# Editing an antibody Fv against a clostridial Bro-N domain

The target comes from a Bro-N domain-containing protein of Clostridium: MNNLQIFKNHEFGEIRTIQNENVIWFIGKDVAKCLGYKDTDQSLRNHVDSEDKLTRKIDGAGQSRKMTIINESGLYSLG

The starting Fv: VH: EVKLEESGGGLVQPGGSLKLSCAASGFTFVNIHYSWVRQTPDKRLELVAATNQYMTKKYYPDSVKGRFTISRDRAKNTLYLQMSSLKSEDTAMYYCTRITLTVYSLDYYWGQGTLVTVSA VL: DIVMTQSQKFMSTSVGDRVTVTCKASQNVDDDVAWYQQKPGQSPKGLIYSASKRESGVPDRFIGSGSGTDFTLTISNVQSGDLAEYFCQQSYSRPSTFGAGTKLELK

The predicted pose of the binder on its target:
């Protein structure tokens, strides 16, 4: 079960998190968007090592989408 | 040890210009928001400029829009506020701020402030 | 602009007491409220974000609560180091705005 939690306000936007195997992961696109990357998918490919990201199905708004999630090390790689 | 240190404040005449700097050190977490907040002599706080890391979204309230410009030098880890057409109501202590994202929390950091006095 | 009203400018308390600082928004701000502590001669320091979440290193005796328009910061077991001014801030709608502050004083 994904425990989707959100850091948000209108100053920086929204960053979703989930718990995966007792570790907090970030929705990678959310972080990249907040930081100001124009191409969020490219930023994840270019800056986040394969061991720091996974693809997971994330439920939302009545549909399920595959999204890249990043761990703490992946977060720092984008930042 | 995380540290934000503002500089560049001082006494300036109305209509003048001033550039504030904020040097950061010790940050190992991701910074998702950068801002300048001023505190007027009556202790009221006002956000006067904000930006994200790559400066693709900047914000200014109407009280300073067109007169103040926020910018960053990423290599020096320094935030700037260029102020022009200064008015007496711009007199305040100016703080730089950051919001950092950790795995568990958001943390809001403030520098020590730099005083700007606009007086004839 | 959204007005954040801290109706009490000053509050007196004693070490060991429980005190509640209030903040009312002029319109709905969801939970996009932060609280700051400012000691005399110092810059503000973050305490609470998202109405109820403590920042790193903030003691659990600082308890934020509320959503919508009515928010509180409760300080249990007040320490002498808690004697400071407390500000709320909404970040729901631009411009982000602050309350005028509540100064906590020792009785």
């Amino acid at each position: 079960m994904n425990n989707l939690q959100i850091f948000k306000n209108h100053e920086f936007g929204e960053i979703r998190t989930i718990q995966n195997e007792n570790v907090i992961w970030f929705i990678g696109k959310d972080v990249a968007k907040c930081l100001g990357y124009k191409d969020t998918d490219q930023s994840l490919r270019n800056h986040v090592d394969s061991e720091d990201k996974l693809t997971r199905k994330i439920d939302g708004a009545g549909q399920s989408r595959k999204m890249t999630i990043i761990n703490e090390s992946g977060l720092y790689s984008l930042g | 040890e995380v540290k934000l240190e503002e500089s560049g404040g001082g006494l300036v005449q109305p209509g003048g210009s001033l550039k504030l700097s904020c040097a950061a050190s010790g940050f190992t977490f991701v910074n998702i928001h950068y801002s300048w907040v001023r505190q007027t002599p009556d202790k009221r706080l006002e956000l006067v400029a904000a930006t994200n890391q790559y400066m693709t979204k900047k914000y200014y309230p109407d009280s300073v829009k067109g007169r103040f410009t926020i910018s960053r030098d990423r290599a020096k880890n320094t935030l700037y506020l260029q102020m022009s057409s200064l008015k007496s109501e711009d007199t305040a202590m100016y703080y730089c701020t950051r919001i950092t994202l950790t795995v568990y929390s958001l943390d809001y950091y403030w520098g020590q402030g730099t005083l700007v006095t606009v007086s004839a | 602009d959204i007005v954040m009203t801290q109706s009490q400018k000053f509050m007196s308390t004693s070490v060991g007491d429980r005190v509640t600082v209030t903040c009312k928004a002029s319109q709905n701000v969801d939970d996009d409220v932060a609280w700051y502590q400012q000691k005399p001669g110092q810059s503000p320091k973050g305490l609470i974000y998202s109405a109820s979440k403590r920042e790193s290193g903030v003691p659990d005796r600082f308890i934020g609560s509320g959503s919508g328009t009515d928010f509180t910061l409760t300080i249990s077991n007040v320490q002498s180091g808690d004697l400071a001014e407390y500000f709320c801030q909404q970040s729901y709608s631009r411009p982000s705005t602050f309350g005028a502050g509540t100064k906590l004083e020792l009785k």

Numbering runs sequentially along each chain. Binder residues are marked heavy or light, and all others belong to the target. Every structure and outcome here is a computer prediction, with no experiment behind it.

The heavy chain covers a hydrophobic patch formed by Phe7, Phe12, Ile15, Phe26 and Leu75, and reaches the stretch from Leu35 to Tyr37. The light chain faces a polar turn running from Lys8 to Glu11. Each candidate is built on the reference, the best design so far, and compared with it.

## The first two heavy loops

We begin with proline in place of heavy His33, which hydrogen-bonds to Glu11, and threonine in place of light Asp32, which forms a salt bridge with Lys8 and rests on Asn9. The pair is expected to hurt badly. The proline lies against Phe12, the threonine meets Lys8 without a charge, and light Arg94 loses its bridge to Glu11. Stripping polar partners from the turn probably explains the drop.

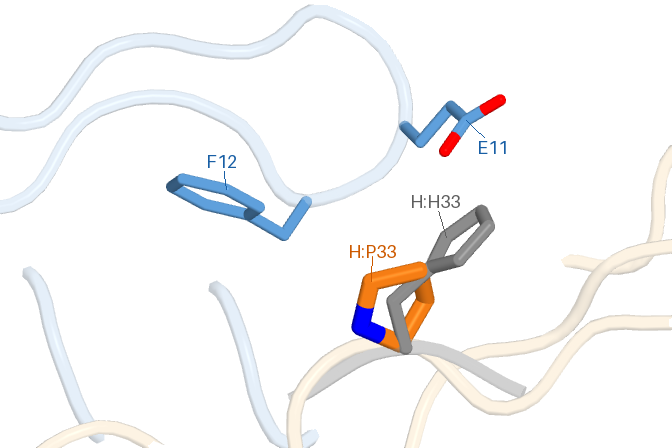
Proline in place of heavy His33 near Glu11 and Phe12, with the old side chain gray, the new one orange and target residues blue. Each close-up shows one of several predicted models, with close polar atoms joined by dashes; only those that persist from model to model count as bonds in the text.

Next come arginine in place of heavy Asn52, which touches Leu35, and leucine in place of heavy Thr56, which touches Gly36. By the model, this candidate is less likely to bind. The arginine hydrogen-bonds to the backbone of Phe12 and Lys33, but the leucine finds no lasting partner and heavy Tyr54 loses its hydrogen bond to Tyr37. The larger side chains may unsettle CDR-H2.

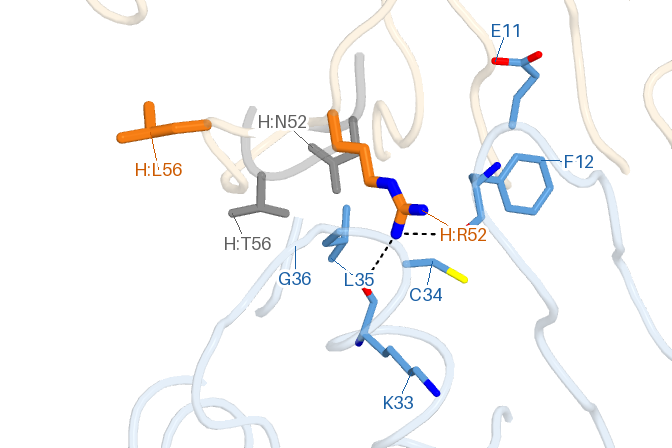
Arginine and leucine in place of heavy Asn52 and Thr56, with Phe12, Lys33, Leu35 and Gly36.

## CDR-H3 and the hydrophobic patch

Heavy Thr102 only grazes Phe26, while light Asp31 pairs with Lys8. A candidate puts serine in place of the former and glutamine in place of the latter. Together they are expected to help, and this becomes the reference. The serine brushes Phe7, Phe26 and Glu72, the glutamine lets go of the target, and heavy Ile32 gains Cys34. A smaller residue may let CDR-H3 settle, though the contacts offer no clear explanation and neither edit is tested alone.

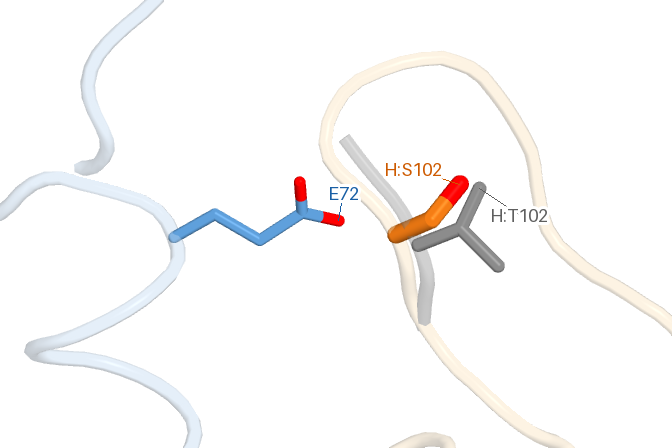
Serine in place of heavy Thr102, beside Glu72.

Now consider proline in place of heavy Tyr104, which skims Phe7 and Ile24. The model makes binding less likely. Proline also touches only lightly, but heavy Tyr108 loses a hydrogen bond to Asn9 and light Asp32 its bridge to Lys8. The rigid ring may reshape the loop and disturb its neighbors.

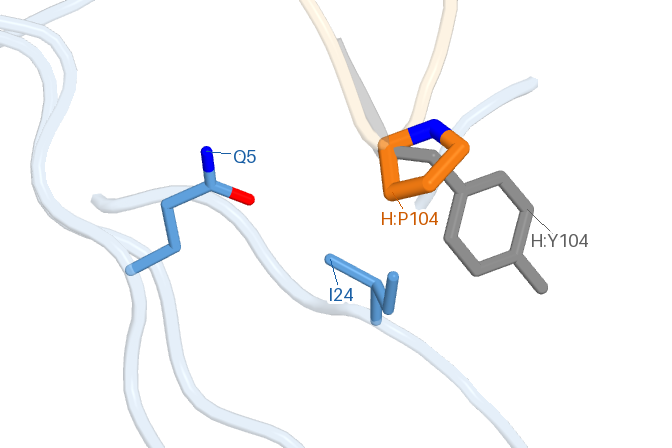
Proline in place of heavy Tyr104, with Gln5 and Ile24.

Heavy Leu101 nestles among Phe7, Ile15, Phe26 and Leu75. Phenylalanine goes in its place, along with proline in place of the lightly touching heavy Ser102. This candidate is far less likely to bind, by the model. Phenylalanine keeps all of leucine's partners, but the proline makes no stable contact and heavy Val103 leaves Ile24. Aromatic bulk, a stiffer backbone or both could be responsible.

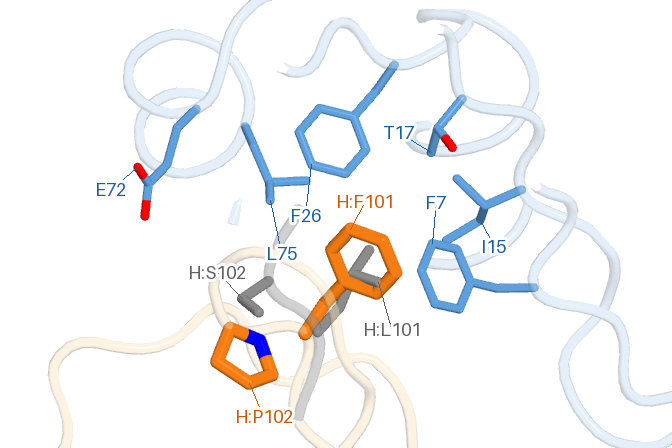
Phenylalanine and proline in place of heavy Leu101 and Ser102, with Phe7, Ile15, Phe26 and Leu75.

Another candidate has isoleucine in place of that same heavy Leu101, and serine in place of heavy Phe29, now just grazing Glu72 and Tyr76. Predicted binding stays about level, so the reference stands. Isoleucine meets the same hydrophobic partners, while the serine sits clear. The pocket seems to accept an aliphatic residue of similar size.

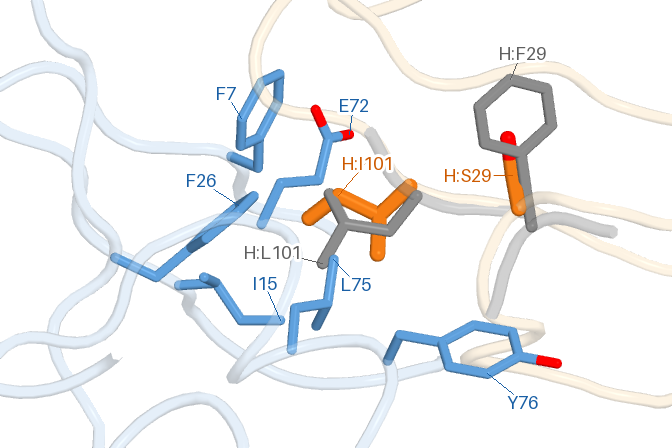
Isoleucine and serine in place of heavy Leu101 and Phe29, with Phe7, Ile15, Phe26, Leu75 and Tyr76.

## The polar turn and the surrounding loops

Light Ser50, in CDR-L2, scarcely reaches Lys8. Arginine in its place is expected to hurt. The longer side chain presses against Lys8, bringing like charges together, and heavy Ile32 loses Cys34. Crowding or repulsion is a plausible cause.

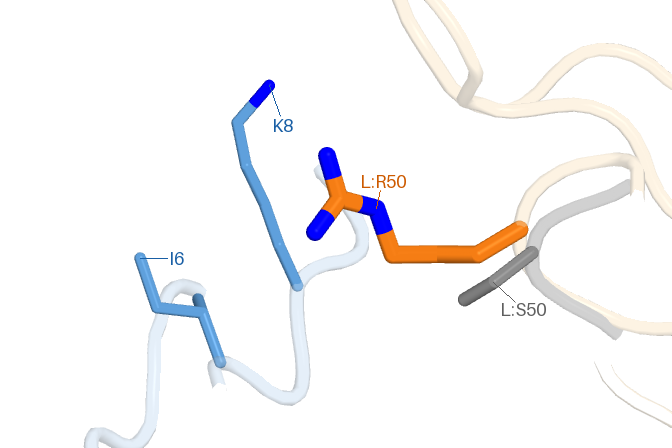
Arginine in place of light Ser50, near Ile6 and Lys8.

Take glycine in place of heavy Thr56, which rests on Gly36, and leucine in place of heavy Ser102, at the edge of Phe7, Phe26 and Glu72. Binding becomes much less likely by the model, which cannot position the Fv with confidence. Without reliable contacts, a crowded CDR-H3 or a loosened CDR-H2 is only a guess.

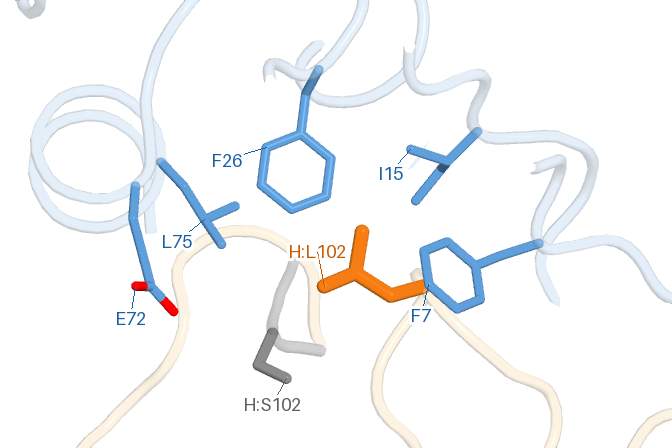
Leucine in place of heavy Ser102, overlaid on the reference pose with Phe7, Phe26 and Glu72.

Phenylalanine in place of light Ser50 offers a different replacement for that faint contact with Lys8. The edit is expected to hurt. Its ring lies against Phe7 and Lys8, but light Asp32 loses its salt bridge and heavy Tyr108 its bond to Asn9. Since charged and neutral replacements both fare worse, size is the likelier shared problem.

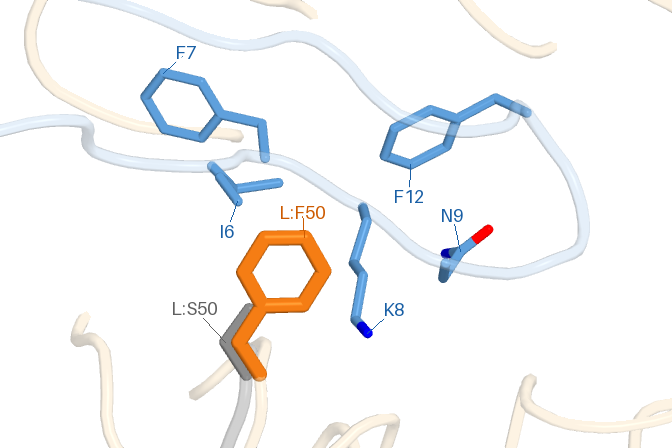
Phenylalanine in place of light Ser50, with Phe7, Lys8 and Asn9.

Light Tyr49, a framework residue, leans on Phe7, and light Arg94 touches His10 in this reference. With lysine in place of the tyrosine and threonine in place of the arginine, the model finds binding far less likely. The lysine has no stable partner, the threonine skims His10 and Glu11, and the Lys8 salt bridge disappears. Losing aromatic cover on Phe7 may contribute.

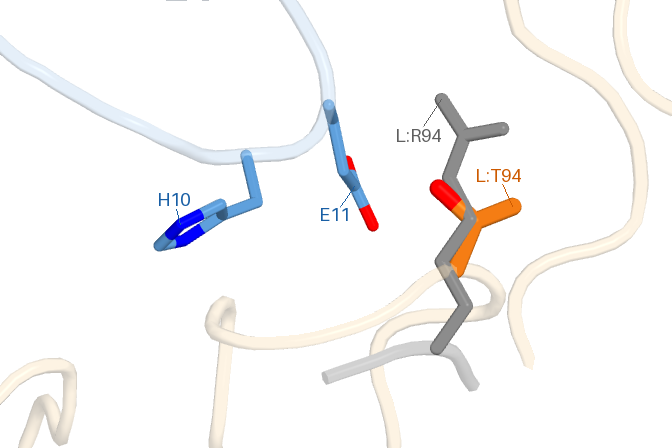
Threonine in place of light Arg94, with His10 and Glu11.

Across the site, a candidate has histidine in place of heavy Gln53, which sits against Leu35. This one is more likely to bind, by the model, and takes over as the reference. Histidine keeps Leu35 and adds Gly79. Its flat ring probably fills the space between them better than flexible glutamine does.

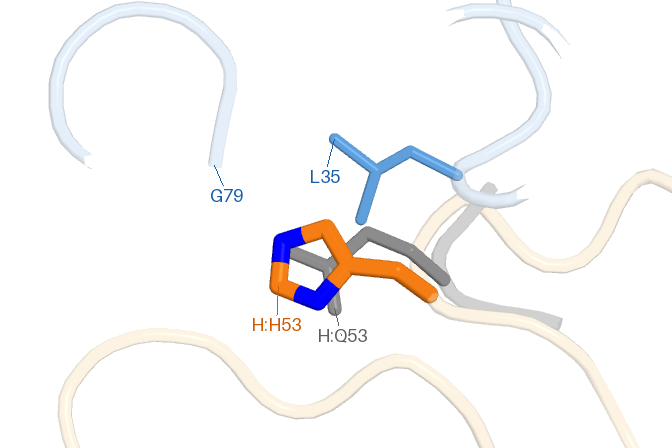
Histidine in place of heavy Gln53, with Leu35 and Gly79.

Heavy Ser105 brushes Phe7, and light Ser96 brushes Glu11. Methionine in place of the first and tyrosine in place of the second are expected to hurt severely. Methionine gains little, while tyrosine presses on Glu11. New hydrogen bonds form to Asn9 and His10, but the Lys8 bridge goes, as do the bonds from heavy Tyr108 to Asn9 and heavy Val103 to Glu72. The added bulk may shift the Fv.

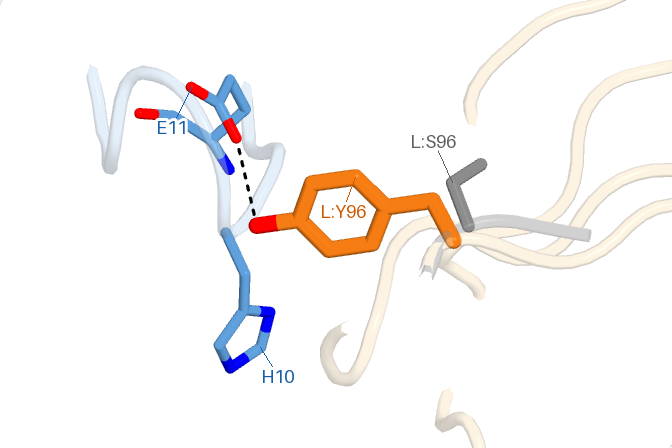
Tyrosine in place of light Ser96, with His10 and Glu11.

## CDR-H1 and its neighbors

Here we have glycine in place of heavy Phe29, which grazes Tyr76, and leucine in place of heavy His33, which rests on Glu11. The model rates this candidate less likely to bind. Glycine stays marginal, leucine touches Glu11 and Phe12, and heavy His53 loses Gly79. Leucine, like proline earlier, cannot offer Glu11 a hydrogen bond, though glycine could also loosen the loop.

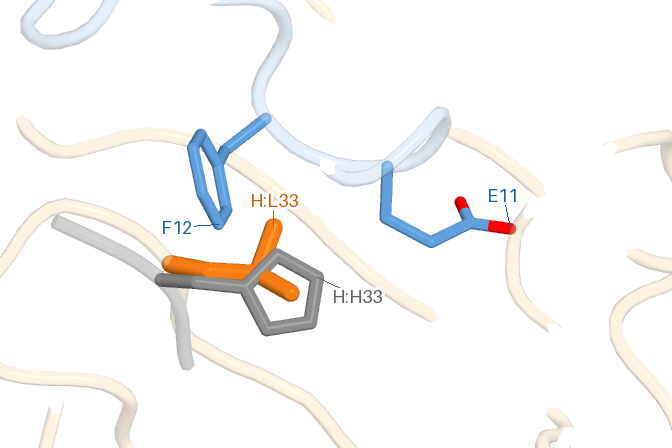
Leucine in place of heavy His33, with Glu11 and Phe12.

Heavy Ile32 lies against Phe12 and Cys34. Leucine in its place is expected to hurt. It trades Cys34 for Ile15, while heavy His53 loses Gly79 and heavy Val103 its backbone bond to Glu72. The two residues are isomers, so the position of the branch probably matters.

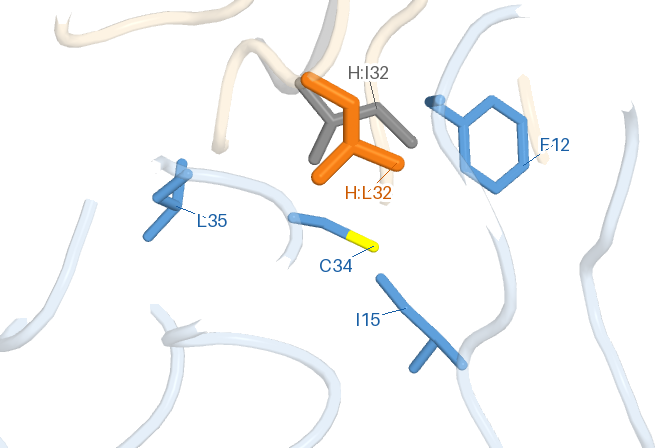
Leucine in place of heavy Ile32, with Phe12, Ile15 and Cys34.

Heavy Val30 contacts Leu75, Tyr76 and Gly79, and light Arg94 now bridges to Glu11. Lysine in place of the valine and alanine in place of the arginine leave predicted binding essentially unchanged, and neither is kept. Lysine exchanges Tyr76 for Leu35, while alanine merely brushes His10. The Glu11 bridge looks dispensable, unless the lysine compensates.

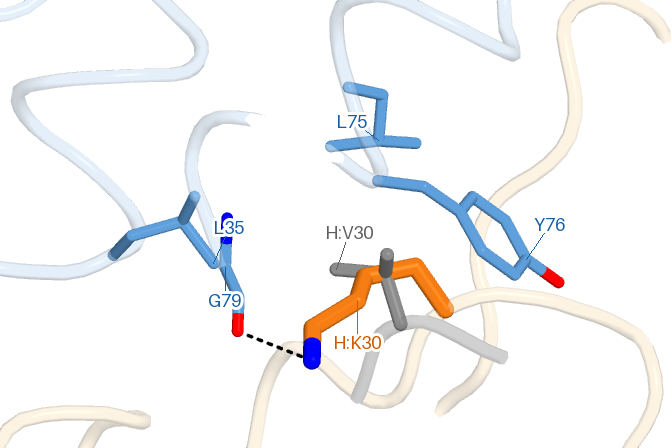
Lysine in place of heavy Val30, with Leu35, Leu75, Tyr76 and Gly79.

## The assembled interface

The best design carries heavy His53, heavy Ser102 and light Gln31. By the model it is far more likely to bind than the start, with moderate confidence in the interface.

Its sequence: VH: EVKLEESGGGLVQPGGSLKLSCAASGFTFVNIHYSWVRQTPDKRLELVAATNHYMTKKYYPDSVKGRFTISRDRAKNTLYLQMSSLKSEDTAMYYCTRITLSVYSLDYYWGQGTLVTVSA VL: DIVMTQSQKFMSTSVGDRVTVTCKASQNVDQDVAWYQQKPGQSPKGLIYSASKRESGVPDRFIGSGSGTDFTLTISNVQSGDLAEYFCQQSYSRPSTFGAGTKLELK

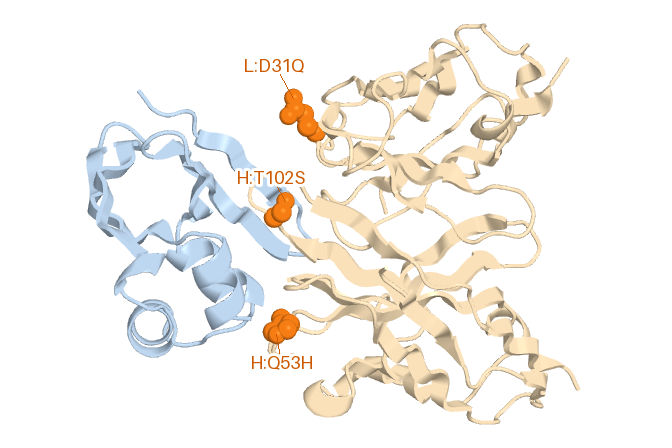
The final complex, with the target pale blue, the binder pale orange and changed side chains as orange spheres.

The predictions favor aliphatic side chains on the hydrophobic patch: leucine or isoleucine at heavy 101, flanked by heavy Ile99, Val103 and Leu106, with isoleucine specifically at heavy 32. Around Leu35 they favor rings, with heavy His53 reaching Gly79 and heavy Tyr54 hydrogen-bonding to Tyr37 and the target backbone.

The polar turn appears to want light Asp32 for Lys8, heavy Tyr108 for Asn9, the backbone of light Ser91 for His10, and heavy His33 beside Glu11. Light Tyr49 covers neighboring Phe7.

Avoid bulk at light 50 and proline at heavy 104. Small residues also look safer at heavy 102, heavy 105 and light 96, though that evidence comes from paired edits. Be wary of any new contact that costs the bridge from light Asp32 to Lys8, since every candidate that loses it is predicted to bind less well.